Antibody Fv variants against a bacterial TIGR04076 family protein

The target is a TIGR04076 family protein: MAVTFPKIGNQVIAKVIGMQNDCTIGMKVGDEFELSVHQCGNFCGYFYHNLFNWVTTLQFGGTFPLFENPDIQVWDCPNAKNRVQVELKRIKR

The starting Fv, numbered sequentially along each chain: VH: EVQLVQSGAEVKKPGASVKVSCKASGYTFIVYVIHWVRQAPGQGLEWIGYINVFKDIITYRRKFQGRVTMTADTSTSTVYMELSSLRSEDTAVYYCARGSRELRPFDGFAYWGQGTLVTVSS VL: DVQVTQSPSSLSASVGDRVTITCRSSQSVALDEDIYPLSWYLHKPGKAPQLLIYEASNRASGVPDRFSGSGSGTDFTLTISSLQPEDFATYYCQQLIYFPLTFGQGTKVEIK

Backbone model:
Amino acid sequence: MAVTFPKIGNQVIAKVIGMQNDCTIGMKVGDEFELSVHQCGNFCGYFYHNLFNWVTTLQFGGTFPLFENPDIQVWDCPNAKNRVQVELKRIKR
Amino acid sequence: EVQLVQSGAEVKKPGASVKVSCKASGYTFIVYVIHWVRQAPGQGLEWIGYINVFKDIITYRRKFQGRVTMTADTSTSTVYMELSSLRSEDTAVYYCARGSRELRPFDGFAYWGQGTLVTVSS
Amino acid sequence: DVQVTQSPSSLSASVGDRVTITCRSSQSVALDEDIYPLSWYLHKPGKAPQLLIYEASNRASGVPDRFSGSGSGTDFTLTISSLQPEDFATYYCQQLIYFPLTFGQGTKVEIK
Repeated sequence: MAVTFPKIGNQVIAKVIGMQNDCTIGMKVGDEFELSVHQCGNFCGYFYHNLFNWVTTLQFGGTFPLFENPDIQVWDCPNAKNRVQVELKRIKR
Repeated sequence: EVQLVQSGAEVKKPGASVKVSCKASGYTFIVYVIHWVRQAPGQGLEWIGYINVFKDIITYRRKFQGRVTMTADTSTSTVYMELSSLRSEDTAVYYCARGSRELRPFDGFAYWGQGTLVTVSS
Repeated sequence: DVQVTQSPSSLSASVGDRVTITCRSSQSVALDEDIYPLSWYLHKPGKAPQLLIYEASNRASGVPDRFSGSGSGTDFTLTISSLQPEDFATYYCQQLIYFPLTFGQGTKVEIK
């Protein structure tokens, strides 16, 4: 059974870039996930929930005037023991 | 020009605390992670931890957990590292350092403060 | 913690010599097949450390091209192609993927 996701707005890629301890669900440094308001694939659900408004902002062209590069955000997993870190990067379609 | 200017040398007795400042200039203060690193006499470099001011996230190396506190004052663009319950082995030069890219803790440390010598002696 | 071990701990060399320092990590320092977050620093007494190489092979701004980095996975090398008088210092590698961020123990390069 297959679902399809609409390709609206920018593409948002989450890449695991660091960690303190192993991810609870086994995400590894270097893993990449496409995120959107419609899906997170095999990305951690708790982390995705925590990132949702940033994913939405990046996907739909929000501006971040404080940052020199508005296309990139770096966030830590809410599990402070593991502190898995991801880079969110938007890519214009 | 990116600059990190640290407070002056300190001499402390065992059991005391020290608070080292690192004043940043030449860039948008809150969007770069600041690390603290020390070097004891005759020893190598030792990472202590970092502060991410924008996200209010602080990470300490486990051996310093409970003795180190990192804070920031955005109005003066200054980070602080306080180390308590000082021992003679805490004698070291303490550095603050910043990476090259916004918010990345695993970026090479391109900018360093001049160092602050903390001497712990009875 | 990820252990990072440098070899040799010290060496003596003359101006003009080719110097090679190795750095071995207890765990792979690979973000992906192209990016290895491993840095090299030069450190002289009384001065702040200076970043030489980032991501294993990229020279930092203003660093002379006699400095080069190579390696992947767990094994990395810093090479100084022709040692200059200002290059006598202690060199450190650092892994930048796993917290705590860890430095090698250092390699002191001395005048022969």

All structures and outcomes described here are computed predictions that have not been checked by experiment.

Candidate 1 is VH V31A + VL Y98Q. In the starting design, VH V31 rests against target L66 and F67, and VL Y98 against target M19 and V29. Predicted engagement of the target wanes sharply, so the start remains the incumbent. The variant has no reliable pose. Both mutations remove hydrophobic surface, but this pair alone cannot show which loss matters.

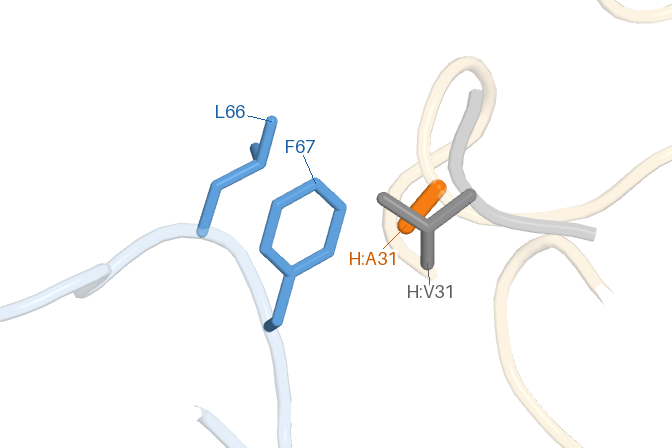
VH V31A beside target L66 and F67, with the old side chain in gray, the new one in orange and target residues in blue. The close-ups each come from a single predicted structure, whose polar contacts are dashed; the description keeps to bonds found in a majority of the models.

Candidate 2, VL Y98R, puts a charge where the tyrosine meets target M19 and V29. Modelled binding deteriorates greatly versus the incumbent, and the mutation is dropped. The arginine cannot be placed with confidence; a flexible, charged side chain is probably a poor substitute for a ring covering two nonpolar residues.

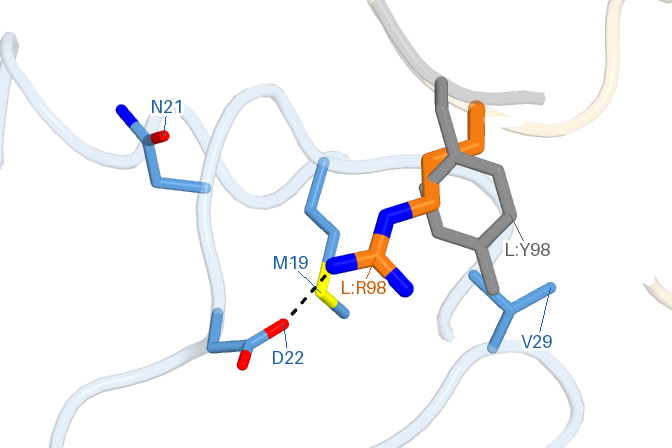
VL Y98R with target M19, N21, D22 and V29.

Candidate 3 is VH F54Y + I57D + P105S, whose original residues lie against target F67, D76 and Q85, respectively. The combination leaves the Fv a much weaker predicted binder and is set aside. Its pose is uncertain. All three mutations add polarity, and the aspartate may repel target D76, but their effects cannot be separated.

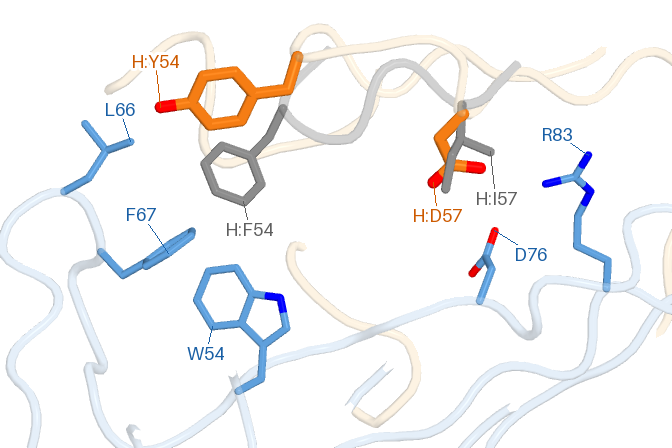
VH F54Y + I57D laid onto the incumbent's pose, with target W54, L66, F67, D76 and R83.

Candidate 4 is VH V31A alone, trimming the valine that touches target L66 and F67. Predicted engagement intensifies, and this variant becomes the incumbent. The alanine keeps the contact with target F67, while VH F54 gains one with target W54 and VH I58 forms a backbone hydrogen bond to target R83. The smaller side chain may let the neighboring loop settle closer. The result also points to VL Y98Q as the likely liability in candidate 1.

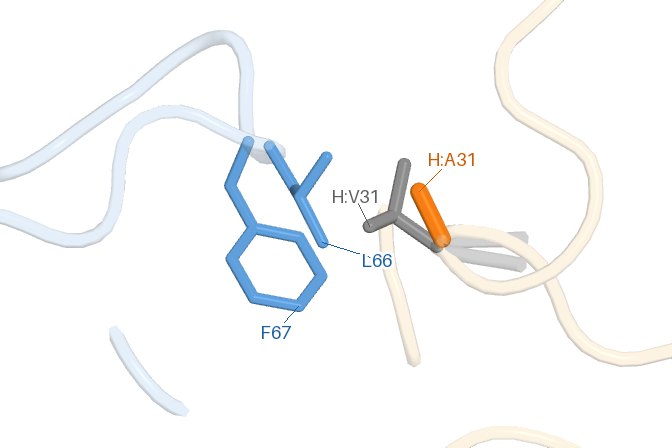
VH V31A with target L66 and F67.

Candidate 5 is VH K55Y + VL L31F + VL F99Q. VH K55 hydrogen-bonds to the backbone of target V74 and lies along target W75, and VL L31 contacts target K15 and I17. VL F99 touches target Q20 and shares a backbone hydrogen bond with target M19. Computed binding falls far below the incumbent's, and none of the mutations is kept. No dependable pose emerges, so crowding by the new rings and loss of the old one both remain possible causes.

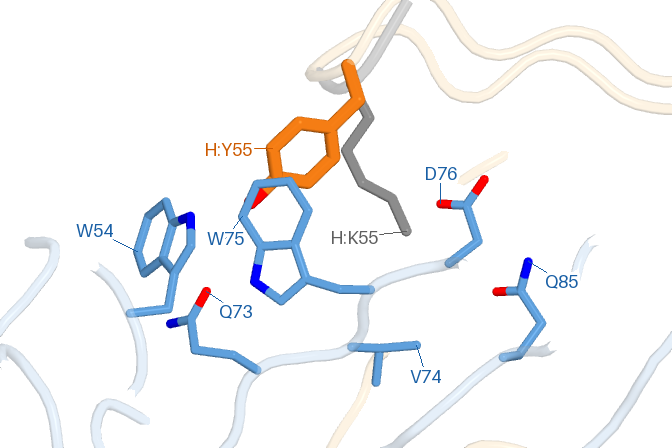
VH K55Y laid onto the incumbent's pose, with target residues including V74, W75 and D76.

Candidate 6, VL F99H, changes only the ring next to target M19 and Q20. It leaves the Fv a weaker predicted binder, and the incumbent stands. The histidine's contacts are unresolved. Since it could make the same backbone hydrogen bond, its greater polarity is the more plausible cost.

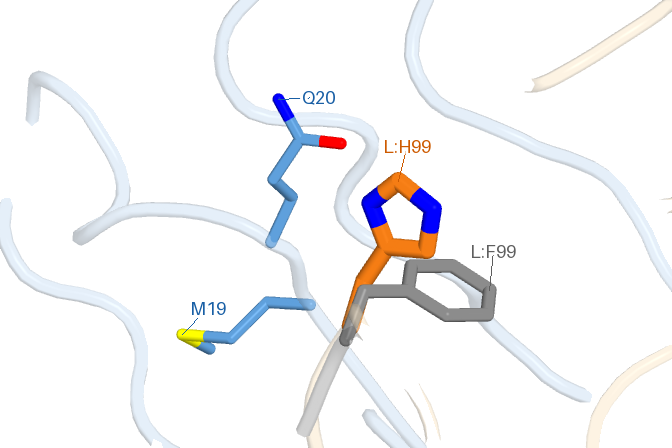
VL F99H with target M19 and Q20.

Candidate 7 is VH A31Y + VL I97Y. VH A31 touches target F67, while VL I97 sits against target V29 and pairs its backbone with that of target M19. Engagement is predicted to wane steeply, and both mutations are discarded. The complex cannot be modelled reliably, but either tyrosine could be too bulky for its site.

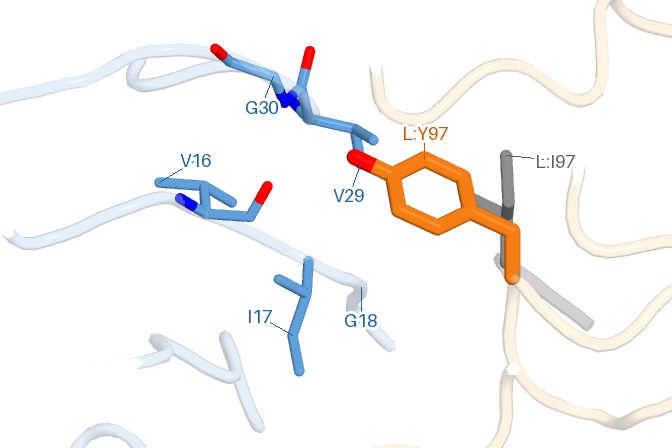
VL I97Y laid onto the incumbent's pose, with target V16, I17, G18, V29 and G30.

Candidate 8, VH I57K, replaces the isoleucine resting on target D76. Expected binding deteriorates severely versus the incumbent, so the isoleucine stays. Lysine might seem a natural partner for an aspartate, yet no trustworthy pose supports that pairing. Target R83 is also nearby, and with aspartate present in candidate 3, the results suggest that this position suits a nonpolar side chain better than either charge.

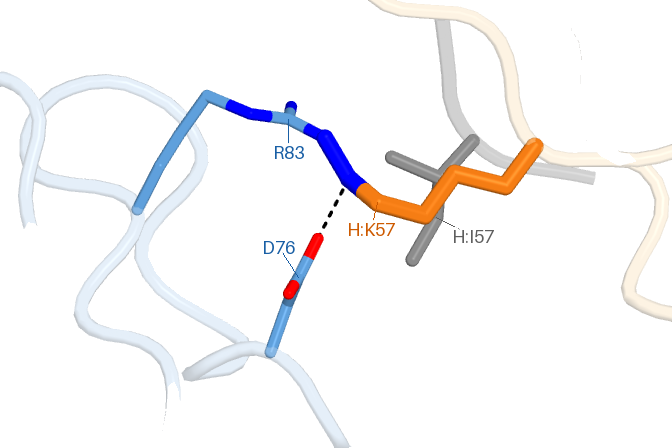
VH I57K with target D76 and R83.

Candidate 9, VL I97T, puts a smaller, polar residue in place of the isoleucine that contacts target V29 and the M19 backbone. It leaves the Fv a far weaker predicted binder and is not retained. The pose is again uncertain. Threonine preserves the branching but probably offers too little nonpolar surface, while the tyrosine of candidate 7 may have the wrong shape.

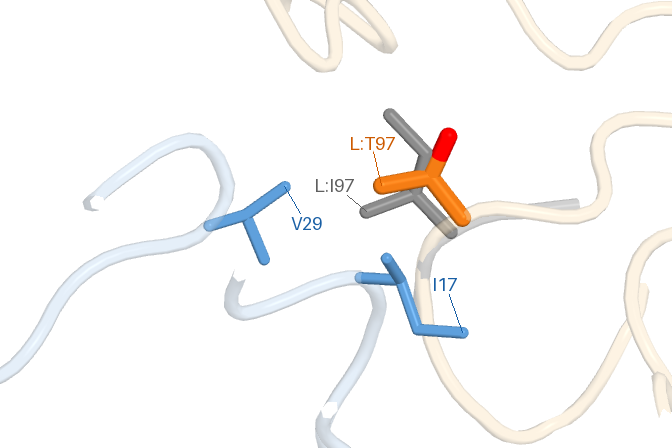
VL I97T with target I17 and V29.

Candidate 10, VL I35T, alters a CDR-L1 residue that has no lasting contact with the target. Modelled engagement intensifies, and the mutation joins VH V31A in the incumbent. The threonine makes no consistent target contact either, so the contacts do not explain the gain.

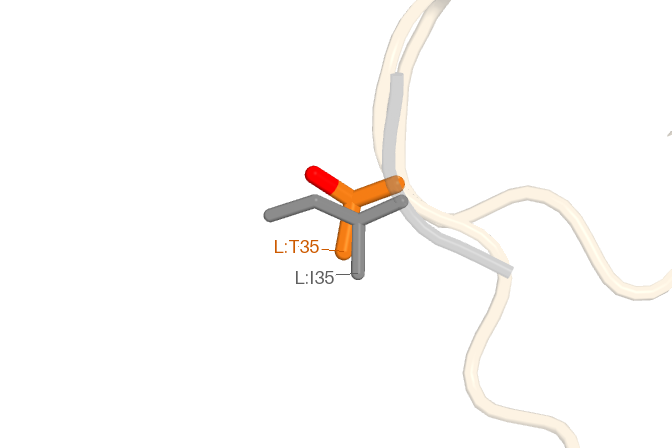
VL I35T, with no target residue close enough to be drawn.

Candidate 11 is VH Y32R + R104D. VH Y32 hydrogen-bonds to target E68, and VH R104 lies on target I17 while forming a salt bridge with target E87. Predicted binding improves over the incumbent, and both mutations are carried forward. VH R32 now makes a salt bridge with target E68, whereas VH D104 gives up the arginine's contacts and touches target V74. The new charge pair may outweigh the lost one, but neither mutation is tested alone.

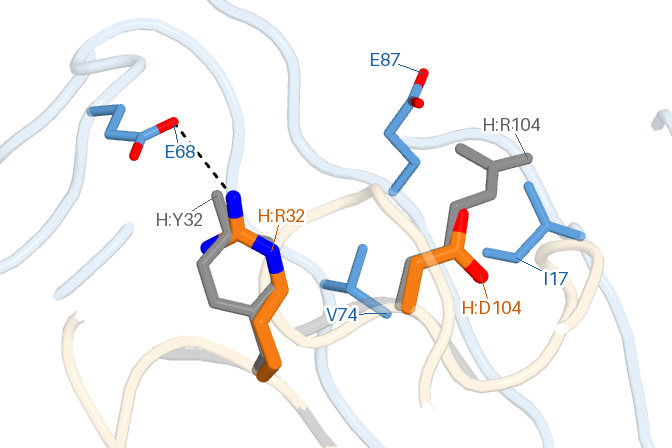
VH Y32R + R104D with target I17, E68, V74 and E87.

Candidate 12 is VH E102P + D104R + P105V, all in CDR-H3. VH E102 contacts target F67 and E68 and hydrogen-bonds to the target backbone at E68 and N69, bringing two negative charges close together. VH D104 touches target V74, and VH P105 only grazes target V74 and Q85. The trio leaves the Fv a stronger predicted binder, which becomes the incumbent.

VH P102 retains the contact with target F67, VH R104 regains target I17 and E87, and VH V105 sits against target Q85 and makes a backbone hydrogen bond to it. Elsewhere, VH A31 and F54 shift from target F67 to L66, VH F54 also reaches target F64, and VH K55 loses a salt bridge with target D76. Relief of charge repulsion, the restored salt bridge and the backbone NH freed by replacing proline could all contribute.

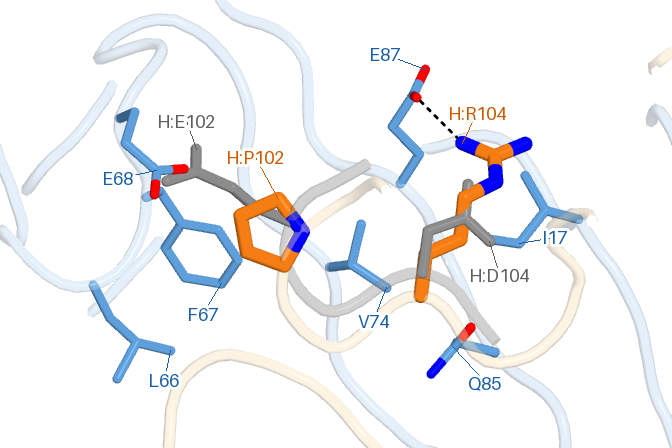
VH E102P + D104R with target residues including I17, F67, E68, V74 and E87.

Candidate 13, VH V105T, swaps a methyl for a hydroxyl on the valine lying against target Q85. Computed engagement wanes sharply, and the valine is kept. Threonine preserves the backbone hydrogen bond and trades the packing for another hydrogen bond to target Q85. Contacts of VH I30 with target L66 and of VL F99 with target R83 disappear. Nonpolar packing appears to be worth more here than an added polar bond, perhaps because the hydroxyl must shed water to form it.

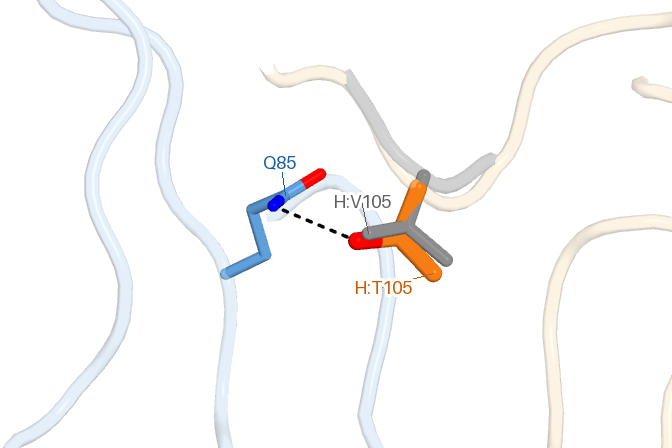
VH V105T with target Q85.

Candidate 14, VL F99L, replaces a phenylalanine that now contacts target M19, Q20 and R83. Modelled binding improves over the incumbent, and the mutation is adopted. Leucine no longer packs against target M19 but keeps the backbone hydrogen bond to it and the other contacts, and VH I57 now reaches target R83. Taken with the histidine and glutamine variants, this suggests that the site favors a hydrophobic side chain and does not need a ring.

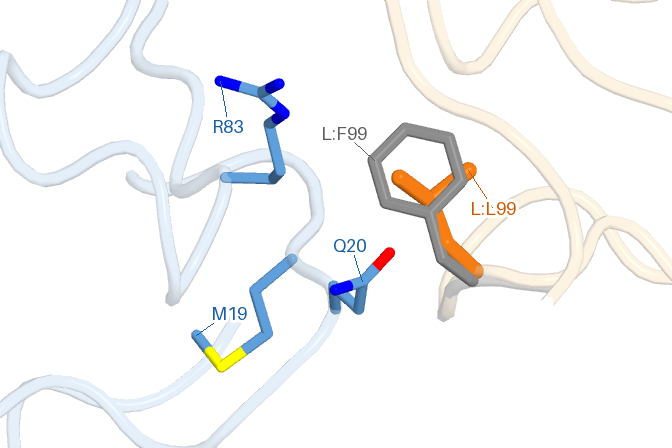
VL F99L with target M19, Q20 and R83.

Candidate 15, VH R32K, exchanges the arginine paired with target E68 for lysine. It leaves the Fv about as good a predicted binder, and the incumbent keeps its arginine. Lysine forms the same salt bridge, so the positive charge probably matters more than the group carrying it.

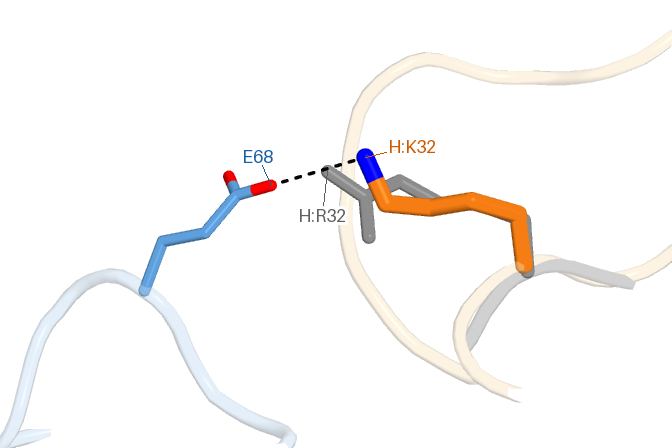
VH R32K with target E68.

Candidate 16 is VH A31I + VH Y50T + VL D32N. VH A31 touches target L66, VH Y50 brushes target D76 and R83, and VL D32 forms a salt bridge with target K15. Predicted engagement wanes, and the incumbent is unchanged. VH I31 contacts target L66 and F67, VH T50 has no stable partner on the target, and VL N32 only skims target K15. VH F54 loses target F64 and L66, and VH L103 also loses target L66. The larger residue at VH 31 may displace its neighbors, in line with candidate 4, though the lost salt bridge or tyrosine could equally be responsible.

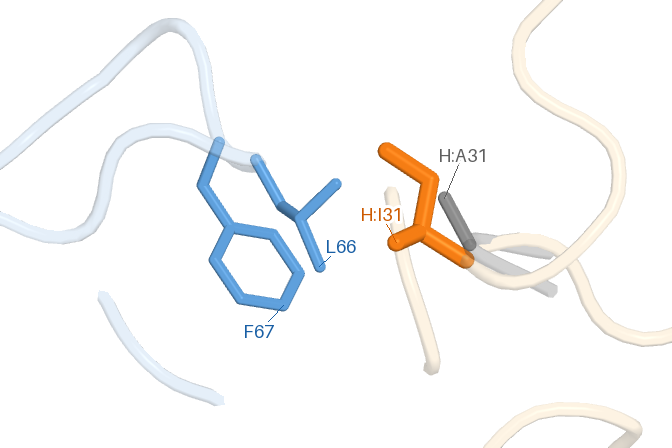
VH A31I with target L66 and F67.

The best design overall is candidate 14, which carries VH V31A + Y32R + E102P + P105V and VL I35T + F99L. It is predicted to bind far better than the start, and its interface is modelled with confidence.

Its sequence is: VH: EVQLVQSGAEVKKPGASVKVSCKASGYTFIARVIHWVRQAPGQGLEWIGYINVFKDIITYRRKFQGRVTMTADTSTSTVYMELSSLRSEDTAVYYCARGSRPLRVFDGFAYWGQGTLVTVSS VL: DVQVTQSPSSLSASVGDRVTITCRSSQSVALDEDTYPLSWYLHKPGKAPQLLIYEASNRASGVPDRFSGSGSGTDFTLTISSLQPEDFATYYCQQLIYLPLTFGQGTKVEIK

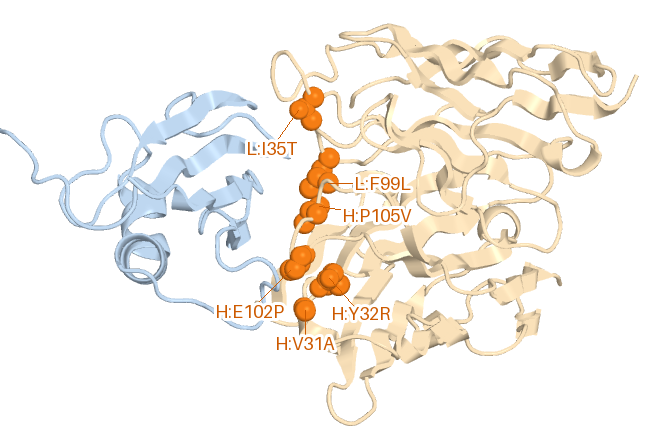
The whole final complex, with the target in pale blue, the binder in pale orange and side chains that differ from the start as orange spheres.

The predictions favor a binder that meets this target mainly with well-fitted nonpolar side chains. VH I30, A31, F54, P102 and L103 cover the patch formed by target F64, L66, F67 and W75, with a small residue preferred at VH 31. Around target M19, Q20 and V29, they favor isoleucine at VL 97, tyrosine at VL 98 and leucine at VL 99, anchored by backbone hydrogen bonds to target M19. Charge pairs complete the interface: arginine or lysine at VH 32 faces target E68, VH R104 faces target E87, and VL D32 faces target K15. The last two are never tested alone, and one improved variant lacks VH R104.

The predictions argue against polar or charged replacements at VL 97 to 99 and, less certainly, against bulk at VH 31 or an acid at VH 102. They also favor keeping VH I57 and V105 nonpolar, even though target D76, R83 and Q85 seem to invite a salt bridge or a hydrogen bond.